# A minibinder for the strand edge of 3-dehydroquinate dehydratase

An exposed β-strand offers backbone groups that need precisely aligned hydrogen-bond partners, while the side chains around it demand a complementary shape and polarity. The site considered here, on a bacterial 3-dehydroquinate dehydratase, poses both problems: a short, nonpolar strand lies among loops and helices that mix hydrophobic and charged residues. All structures and binding outcomes described here come from computation, not measurement.

Target sequence: MATSRPRVAVIHGPNLNLLGTREPEVYGTLTLAELDASLIALGDELSVDVECQQRNSEGAIIDLLHAARGRVGGVIINPGGYTHTSVAIHDAIKAIAVPTVEVHLSNTYQREAFRQRSLTAAACVGAIIGLGAASYHLALRHLAALLRAPQA

Starting binder, 92 residues: MALAVIPVLDPEEGRIDYRIFNVPEELADSDDVDELYRNAAAVFRFFVPAGEEEEFERRLRETIALLADFAGESEEEVAARRDSAPERERER

Predicted complex (target, then binder):
Amino acid sequence: MATSRPRVAVIHGPNLNLLGTREPEVYGTLTLAELDASLIALGDELSVDVECQQRNSEGAIIDLLHAARGRVGGVIINPGGYTHTSVAIHDAIKAIAVPTVEVHLSNTYQREAFRQRSLTAAACVGAIIGLGAASYHLALRHLAALLRAPQA
Amino acid sequence: MALAVIPVLDPEEGRIDYRIFNVPEELADSDDVDELYRNAAAVFRFFVPAGEEEEFERRLRETIALLADFAGESEEEVAARRDSAPERERER
């Protein structure tokens, strides 16, 4: 009997398509393709199907969140700069009611003052900030564990 | 490194925003949030319904376990990517 594995959507926000090609002192040299491959490989280890997509516009991110509703068991989102400004993404995360973890590669509190508040984290089950790629990996491990827990 | 934990009540939402800071060990008992943000290598936030402390403790244990698994790997990966310095390991 083929049992479908739980699915987690990874959504990368604005400018993350440039990962590995700029600001290596902030983000290192890891490319987005390498990050995605590492997440898919970790998903296979955890028996979770991982899909990864990147969008630069607020509306396109919202469309990805809407497409996840009823289809995936968890979301990992790095909203990029929209973290600090987007009520619309916050509301979309709440509306789809899929457990969502916010992640950031760098410690946003230690950068510009306008990065020190997240409007989107409160819609999530948690946030992991400042561990580079491990922020995503830890989010995936948490969601995988959540998806395998027996119902009470 | 150690984890400092600051619970922040959100009574309007009926939950606790547990803010968890991966900081040097001398700061593990600090309750100065600005100091913790300035010195944290990483920050975690868990939003847990009030009265569900067992869920918080389970998620915290998971985080500690995962950080222990990543600690050596993450430092090694960062050091290797940061520069291409020649290796010296073979004189031992």
């Amino acid at each position: 009997m083929a049992t479908s594995r739980p699915r987690v959507a990874v959504i990368h926000g604005p400018n993350l398509n440039l990962l590995g090609t700029r600001e290596p002192e902030v983000y290192g040299t890891l490319t987005l393709a390498e990050l995605d491959a590492s997440l898919i490989a970790l998903g296979d280890e955890l028996s979770v199907d991982v899909e990864c997509q990147q969008r630069n516009s607020e509306g396109a991110i919202i469309d990805l969140l809407h497409a996840a509703r009823g289809r995936v068991g968890g979301v990992i989102i790095n909203p990029g700069g929209y973290t600090h400004t987007s009520v619309a993404i916050h509301d979309a995360i709440k509306a789809i009611a899929v457990p969502t973890v916010e992640v950031h590669l760098s410690n946003t509190y230690q950068r510009e003052a306008f990065r020190q508040r997240s409007l989107t984290a409160a819609a999530c089950v948690g946030a992991i900030i400042g561990l580079g790629a491990a922020s995503y990996h830890l989010a995936l491990r948490h969601l995988a564990a959540l998806l395998r827990a027996p119902q009470a | 490194m150690a984890l400092a934990v600051i619970p922040v009540l959100d009574p309007e939402e009926g939950r606790i925003d547990y803010r968890i800071f991966n900081v040097p060990e001398e700061l593990a008992d600090s309750d100065d949030v600005d100091e913790l943000y300035r010195n944290a290598a990483a920050v975690f936030r868990f939003f847990v319904p009030a009265g569900e402390e067992e869920e918080f403790e389970r998620r915290l244990r998971e985080t500690i376990a995962l950080l222990a698994d990543f600690a050596g790997e993450s430092e090694e990966e960062v050091a290797a990517r940061r520069d291409s310095a020649p290796e010296r390991e073979r004189e031992r």

In the starting model, Val43, Arg45 and Phe47 of binder strand 3 form backbone hydrogen bonds with target Ile129, Ala127 and Val125, respectively. Binder helix 2 lies against the target helix bearing Leu138, Arg141 and His142, and the end of binder helix 1 meets target Tyr109 and Gln110. Each mutant adds one swap to the running best and is compared with it.

## The end of strand 3 and the face of helix 2

Predicted affinity for the target after F47R is sharply reduced. Binder Phe47 rests its ring against target Ala121, Ala122 and Gly126, whereas the arginine mutant cannot be placed reliably on the target. These small, nonpolar residues probably offer little compensation for burying a charge. The starting design remains the running best.

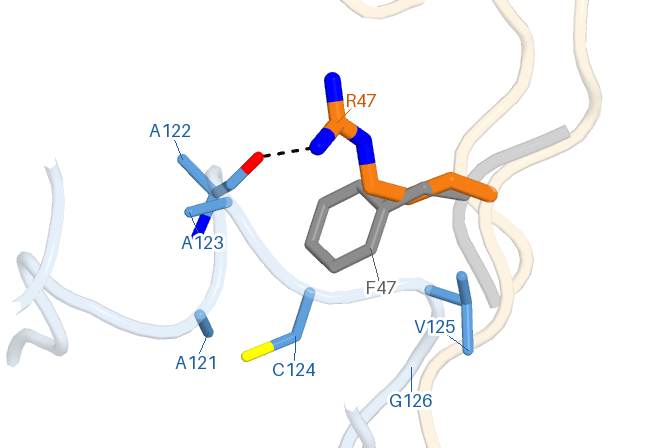
F47R beside target Ala121, Ala122, Val125 and Gly126, with the old side chain in gray, the new one in orange and target residues in blue. In every panel, a dashed line is a polar contact in that particular model; only those that persist from model to model count as bonds in the text.

In the E62I variant, the computed interaction with the target is strengthened. Glu62 on binder helix 2 hydrogen-bonds to target His142, and isoleucine replaces that bond with a packing contact. The histidine also gains contact with binder Phe46 and a hydrogen bond from binder Thr63, so the benefit may come from enclosing its ring while preserving a polar partner. E62I is carried forward.

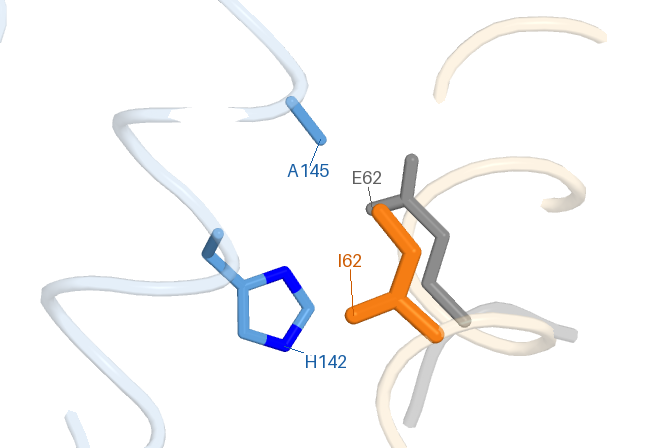
E62I with target His142 and Ala145.

## The middle of strand 3

Modeling suggests that F46Q, versus the running best, greatly loosens binding. Binder Phe46 leans on target His142, and with glutamine no dependable bound arrangement emerges. A flexible, polar amide is plausibly a poor substitute for the broad phenyl surface. The swap is dropped.

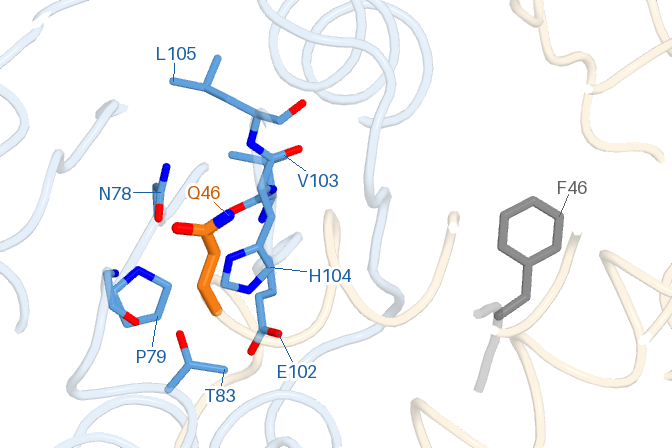
F46Q laid onto the earlier design's pose, with target residues including Asn78, Pro79, Glu102 and His104.

Given R45W, the mutant is expected to fall far short of the running best in binding the target. Binder Arg45 pairs with target Ala127 through the backbone, a bond tryptophan could in principle keep, yet the mutant's position on the target is uncertain. The rigid indole may fit badly where a slender, flexible chain is accommodated. Arg45 stays.

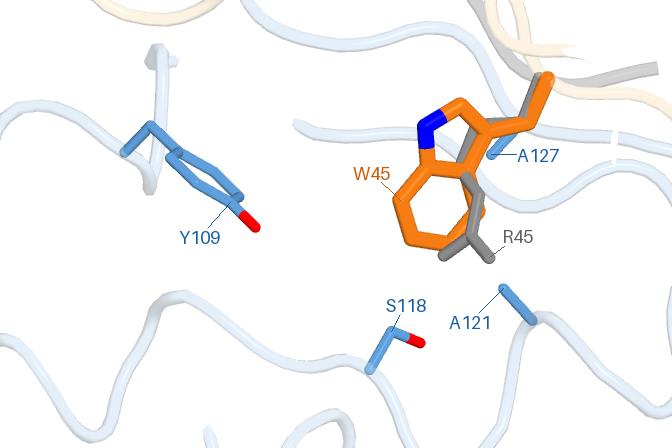
R45W with target Tyr109, Ser118, Ala121 and Ala127.

The F44L mutant's predicted affinity sinks far below that of the running best. Binder Phe44 spans a hydrophobic patch formed by target Ile128, Leu131 and Leu138, while leucine yields no trustworthy complex. Because leucine is also nonpolar, the ring's size and flat shape appear to matter beyond hydrophobicity alone. Phe44 is retained.

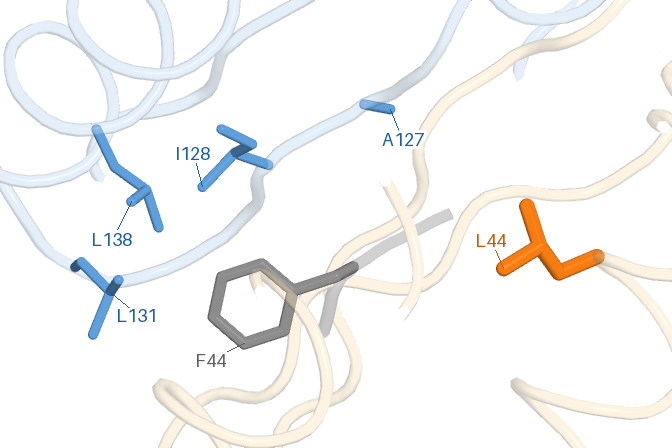
F44L laid onto the earlier design's pose, with target Ala127, Ile128, Leu131 and Leu138.

As a result of F46H, computed affinity decreases steeply. The contact of binder Phe46 with target His142 again gives way to an unresolved binding mode. Histidine is aromatic but smaller and more polar, which suggests that a ring alone is insufficient here. This swap is also discarded.

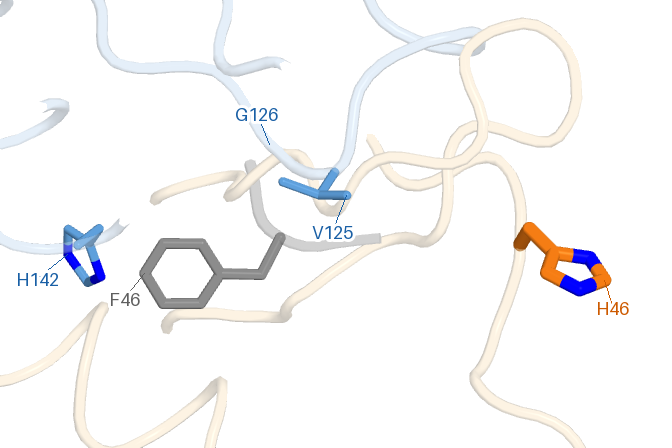
F46H laid onto the earlier design's pose, with target Val125, Gly126 and His142.

## Side chains around target Val125 to Leu131

Modeled affinity after R59L is essentially unchanged. Arg59 on binder helix 2 hydrogen-bonds to the backbone of target Val125 and lies against target His142, which leucine only grazes. The backbone of binder Tyr37 gains a bond to target Asn107, while binder Val43 and Phe47 lose packing with target Tyr109 and Val125, respectively. The arginine's bond thus seems dispensable, or its loss is offset, and the running best stands.

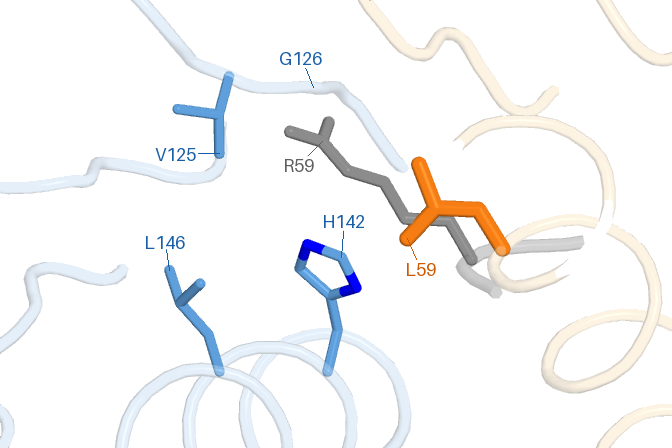
R59L with target Val125, Gly126, His142 and Leu146.

In the F46I variant, the predicted interaction is weakened. Isoleucine gives up the contact with target His142 and merely brushes target Val125 and Gly126. Binder helix 2 gains packing with target Ala145 and Leu146, but binder Phe44 loses target Leu138. The penalty is milder than with glutamine or histidine, consistent with a position that prefers both nonpolar character and the reach of a phenyl ring. Phe46 stays.

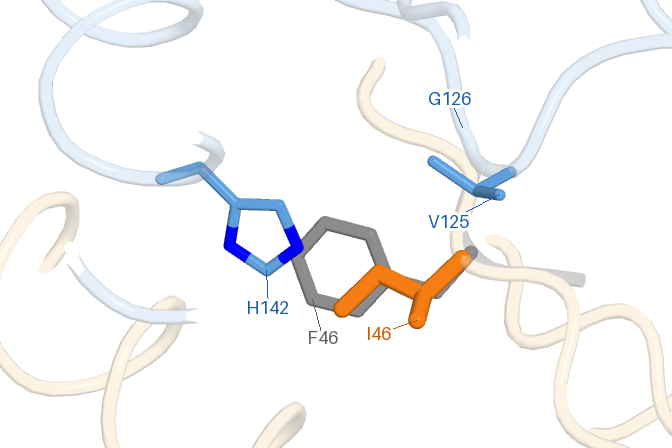
F46I with target Val125, Gly126 and His142.

The modeled complex suggests that R45I loosens binding substantially relative to the running best. The backbone bond to target Ala127 survives, and binder helix 2 adds contacts. However, binder Arg15 loses its bond to the backbone of target Ala122, and binder Phe44 and Phe47 lose packing with target Leu138 and Val125, respectively. Taken with R45W, this suggests that bulky or branched hydrophobic residues here disturb the seating of the strand. Arginine is kept.

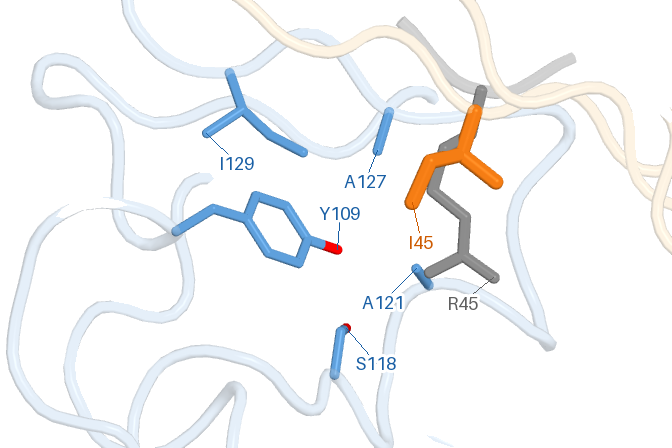
R45I with target Tyr109, Ser118, Ala121, Ala127 and Ile129.

Given L67F, the mutant is expected to bind far less well than the running best. Leu67 on binder helix 2 touches target Leu131, but phenylalanine finds no lasting target contact. Binder Phe70 engages target Leu131 and Leu138, while binder Phe46 and Phe47 lose packing with target His142 and Val125, respectively. The larger ring may shift the helix at the strand's expense, and the swap is not adopted.

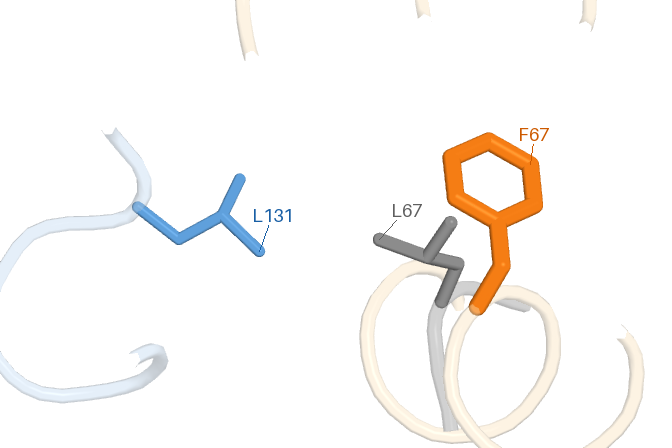
L67F with target Leu131.

## The interface margins and helix 2

The P11E mutant's predicted affinity rises above that of the running best. Neither proline nor glutamate at this binder loop position contacts the target consistently, so the contacts do not explain the gain. Greater loop freedom or long-range electrostatics could contribute. P11E is carried forward with E62I.

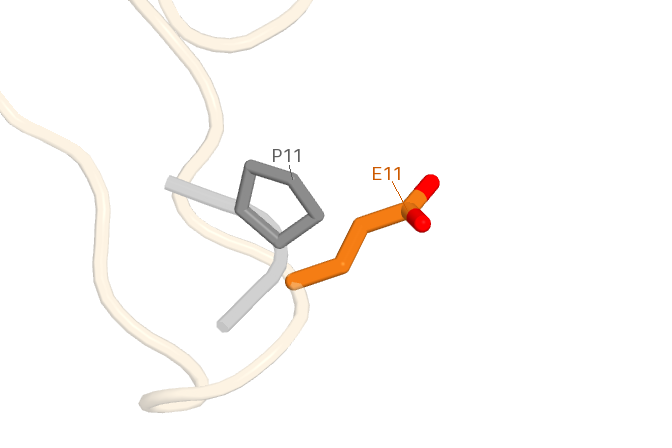
P11E, with no target residue near enough to be drawn.

As a result of F56Y, modeled affinity increases. Position 56 on binder helix 2 has no persistent target contact with either ring, so the added hydroxyl presumably acts indirectly. Binder Arg58 gains a hydrogen bond to the backbone of target Leu146, and binder Ile62 moves from target His142 to Ala145 and Leu146. Binder Thr63 loses its bond to target His142, and binder Arg45 its packing with target Ala127. The helix appears to settle differently, and P11E/F56Y/E62I becomes the running best.

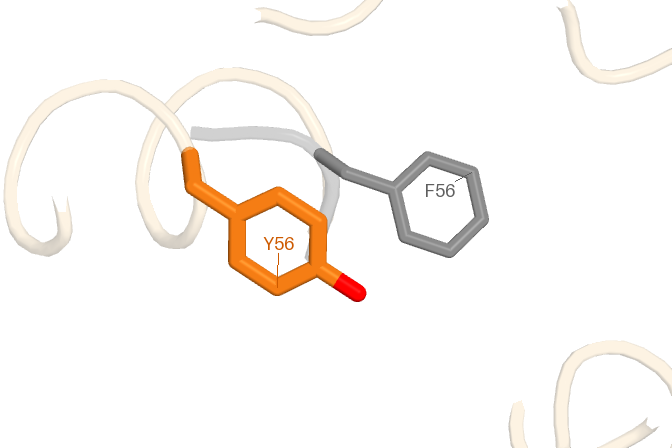
F56Y, with the old binder laid onto the new pose and no target residue near enough to be drawn.

Computed affinity after T63I is greatly reduced. Thr63 on binder helix 2 only skims target His142, and isoleucine makes no stable target contact. Hydrogen bonds from binder Tyr37 to target Gln110 and from binder Arg58 to target Leu146 disappear, as does packing between binder Phe47 and target Val125. Extra bulk or the missing hydroxyl may alter how the whole binder sits. Thr63 is retained.

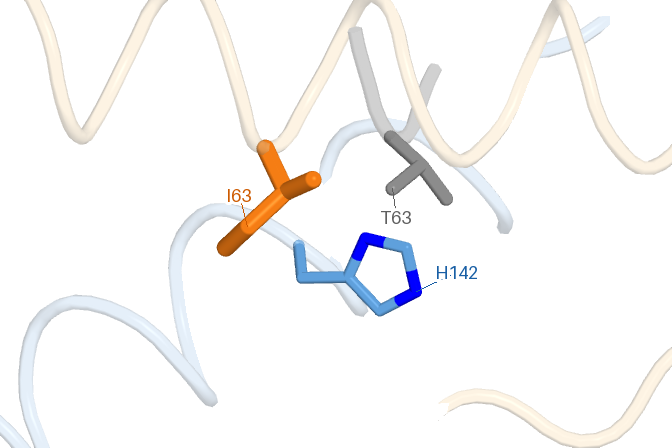
T63I with target His142.

In the A41R variant, the interaction is predicted to weaken. Ala41 on binder strand 3 lightly touches target Asn107 and Gly130, and arginine makes only glancing contact with target Ile129, Gly130 and Leu131. Binder Phe70 reaches target Ala134, and target His142 trades binder Phe46 for Ile62. A long, charged chain probably has little to gain beside this uncharged stretch, and alanine stays.

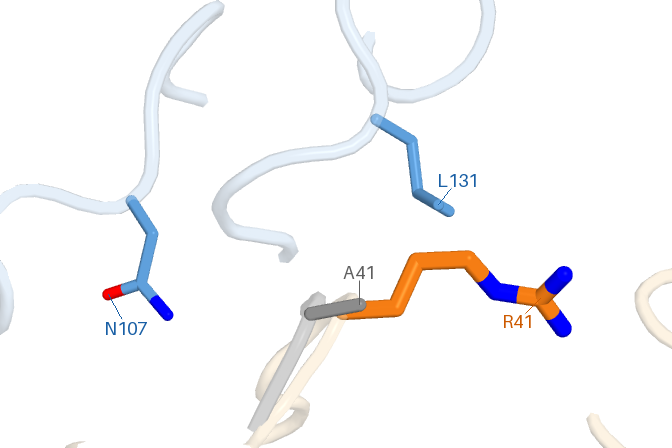
A41R with target Asn107 and Leu131.

The modeled complex suggests that L66K, versus the running best, loosens binding severely. Leu66 on binder helix 2 nestles against target Leu138 and His142. Lysine still reaches target Leu138 but lies against target Arg141, bringing like charges together. Binder Phe44 loses target Leu138, and binder Arg58 and Ile62 lose target Leu146, although binder Thr63 regains its bond to target His142. Repulsion and poorer hydrophobic coverage are likely causes, and the swap is rejected.

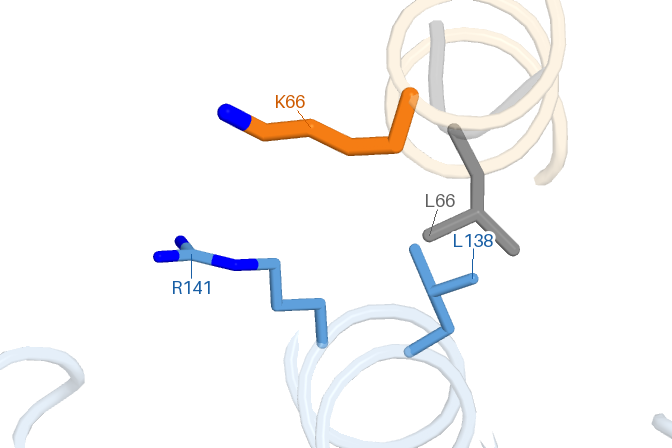
L66K with target Leu138 and Arg141, the old binder laid onto the new pose.

## The assembled interface

The best design overall is P11E/F56Y/E62I. Its interface is modeled with confidence, and it is predicted to bind far better than the starting design.

Final sequence: MALAVIPVLDEEEGRIDYRIFNVPEELADSDDVDELYRNAAAVFRFFVPAGEEEEYERRLRITIALLADFAGESEEEVAARRDSAPERERER

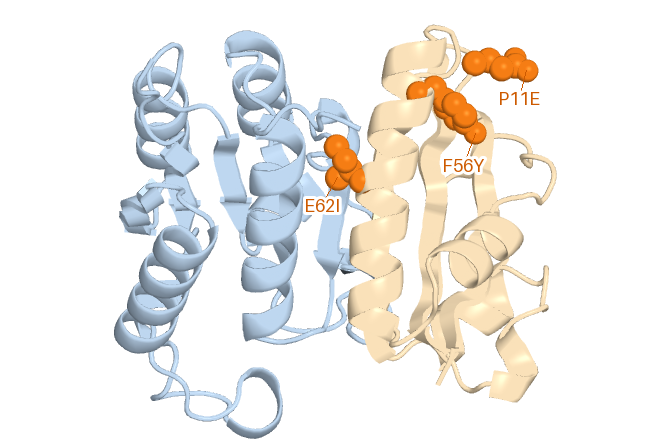
The whole final complex, with the target in pale blue, the binder in pale orange and the P11E/F56Y/E62I side chains as orange spheres.

The predictions favor a binder strand whose backbone pairs with target Val125, Ala127 and Ile129. Binder positions 44, 46 and 47 do best with phenylalanine, facing the target's Ile128, Leu131 and Leu138 patch, His142, and the Ala121 region, respectively. On binder helix 2, nonpolar Ile62, Leu66 and Phe70 cover the target from Leu146 to Leu131, with Tyr56, Thr63 and Leu67 preferred nearby and Glu11 in a loop. Polar contacts complete the model: the binder backbone bonds to target Asn107 and Gln110, binder Arg15 and Arg58 bond to the target backbone, and binder Glu13 and Glu91 form salt bridges with target Lys94 and Arg117, respectively.

The predictions disfavor smaller or polar replacements for the strand's phenyl rings, bulky or branched hydrophobic residues in place of binder Arg45, larger side chains at binder positions 41, 63 and 67, and positive charge beside target Arg141.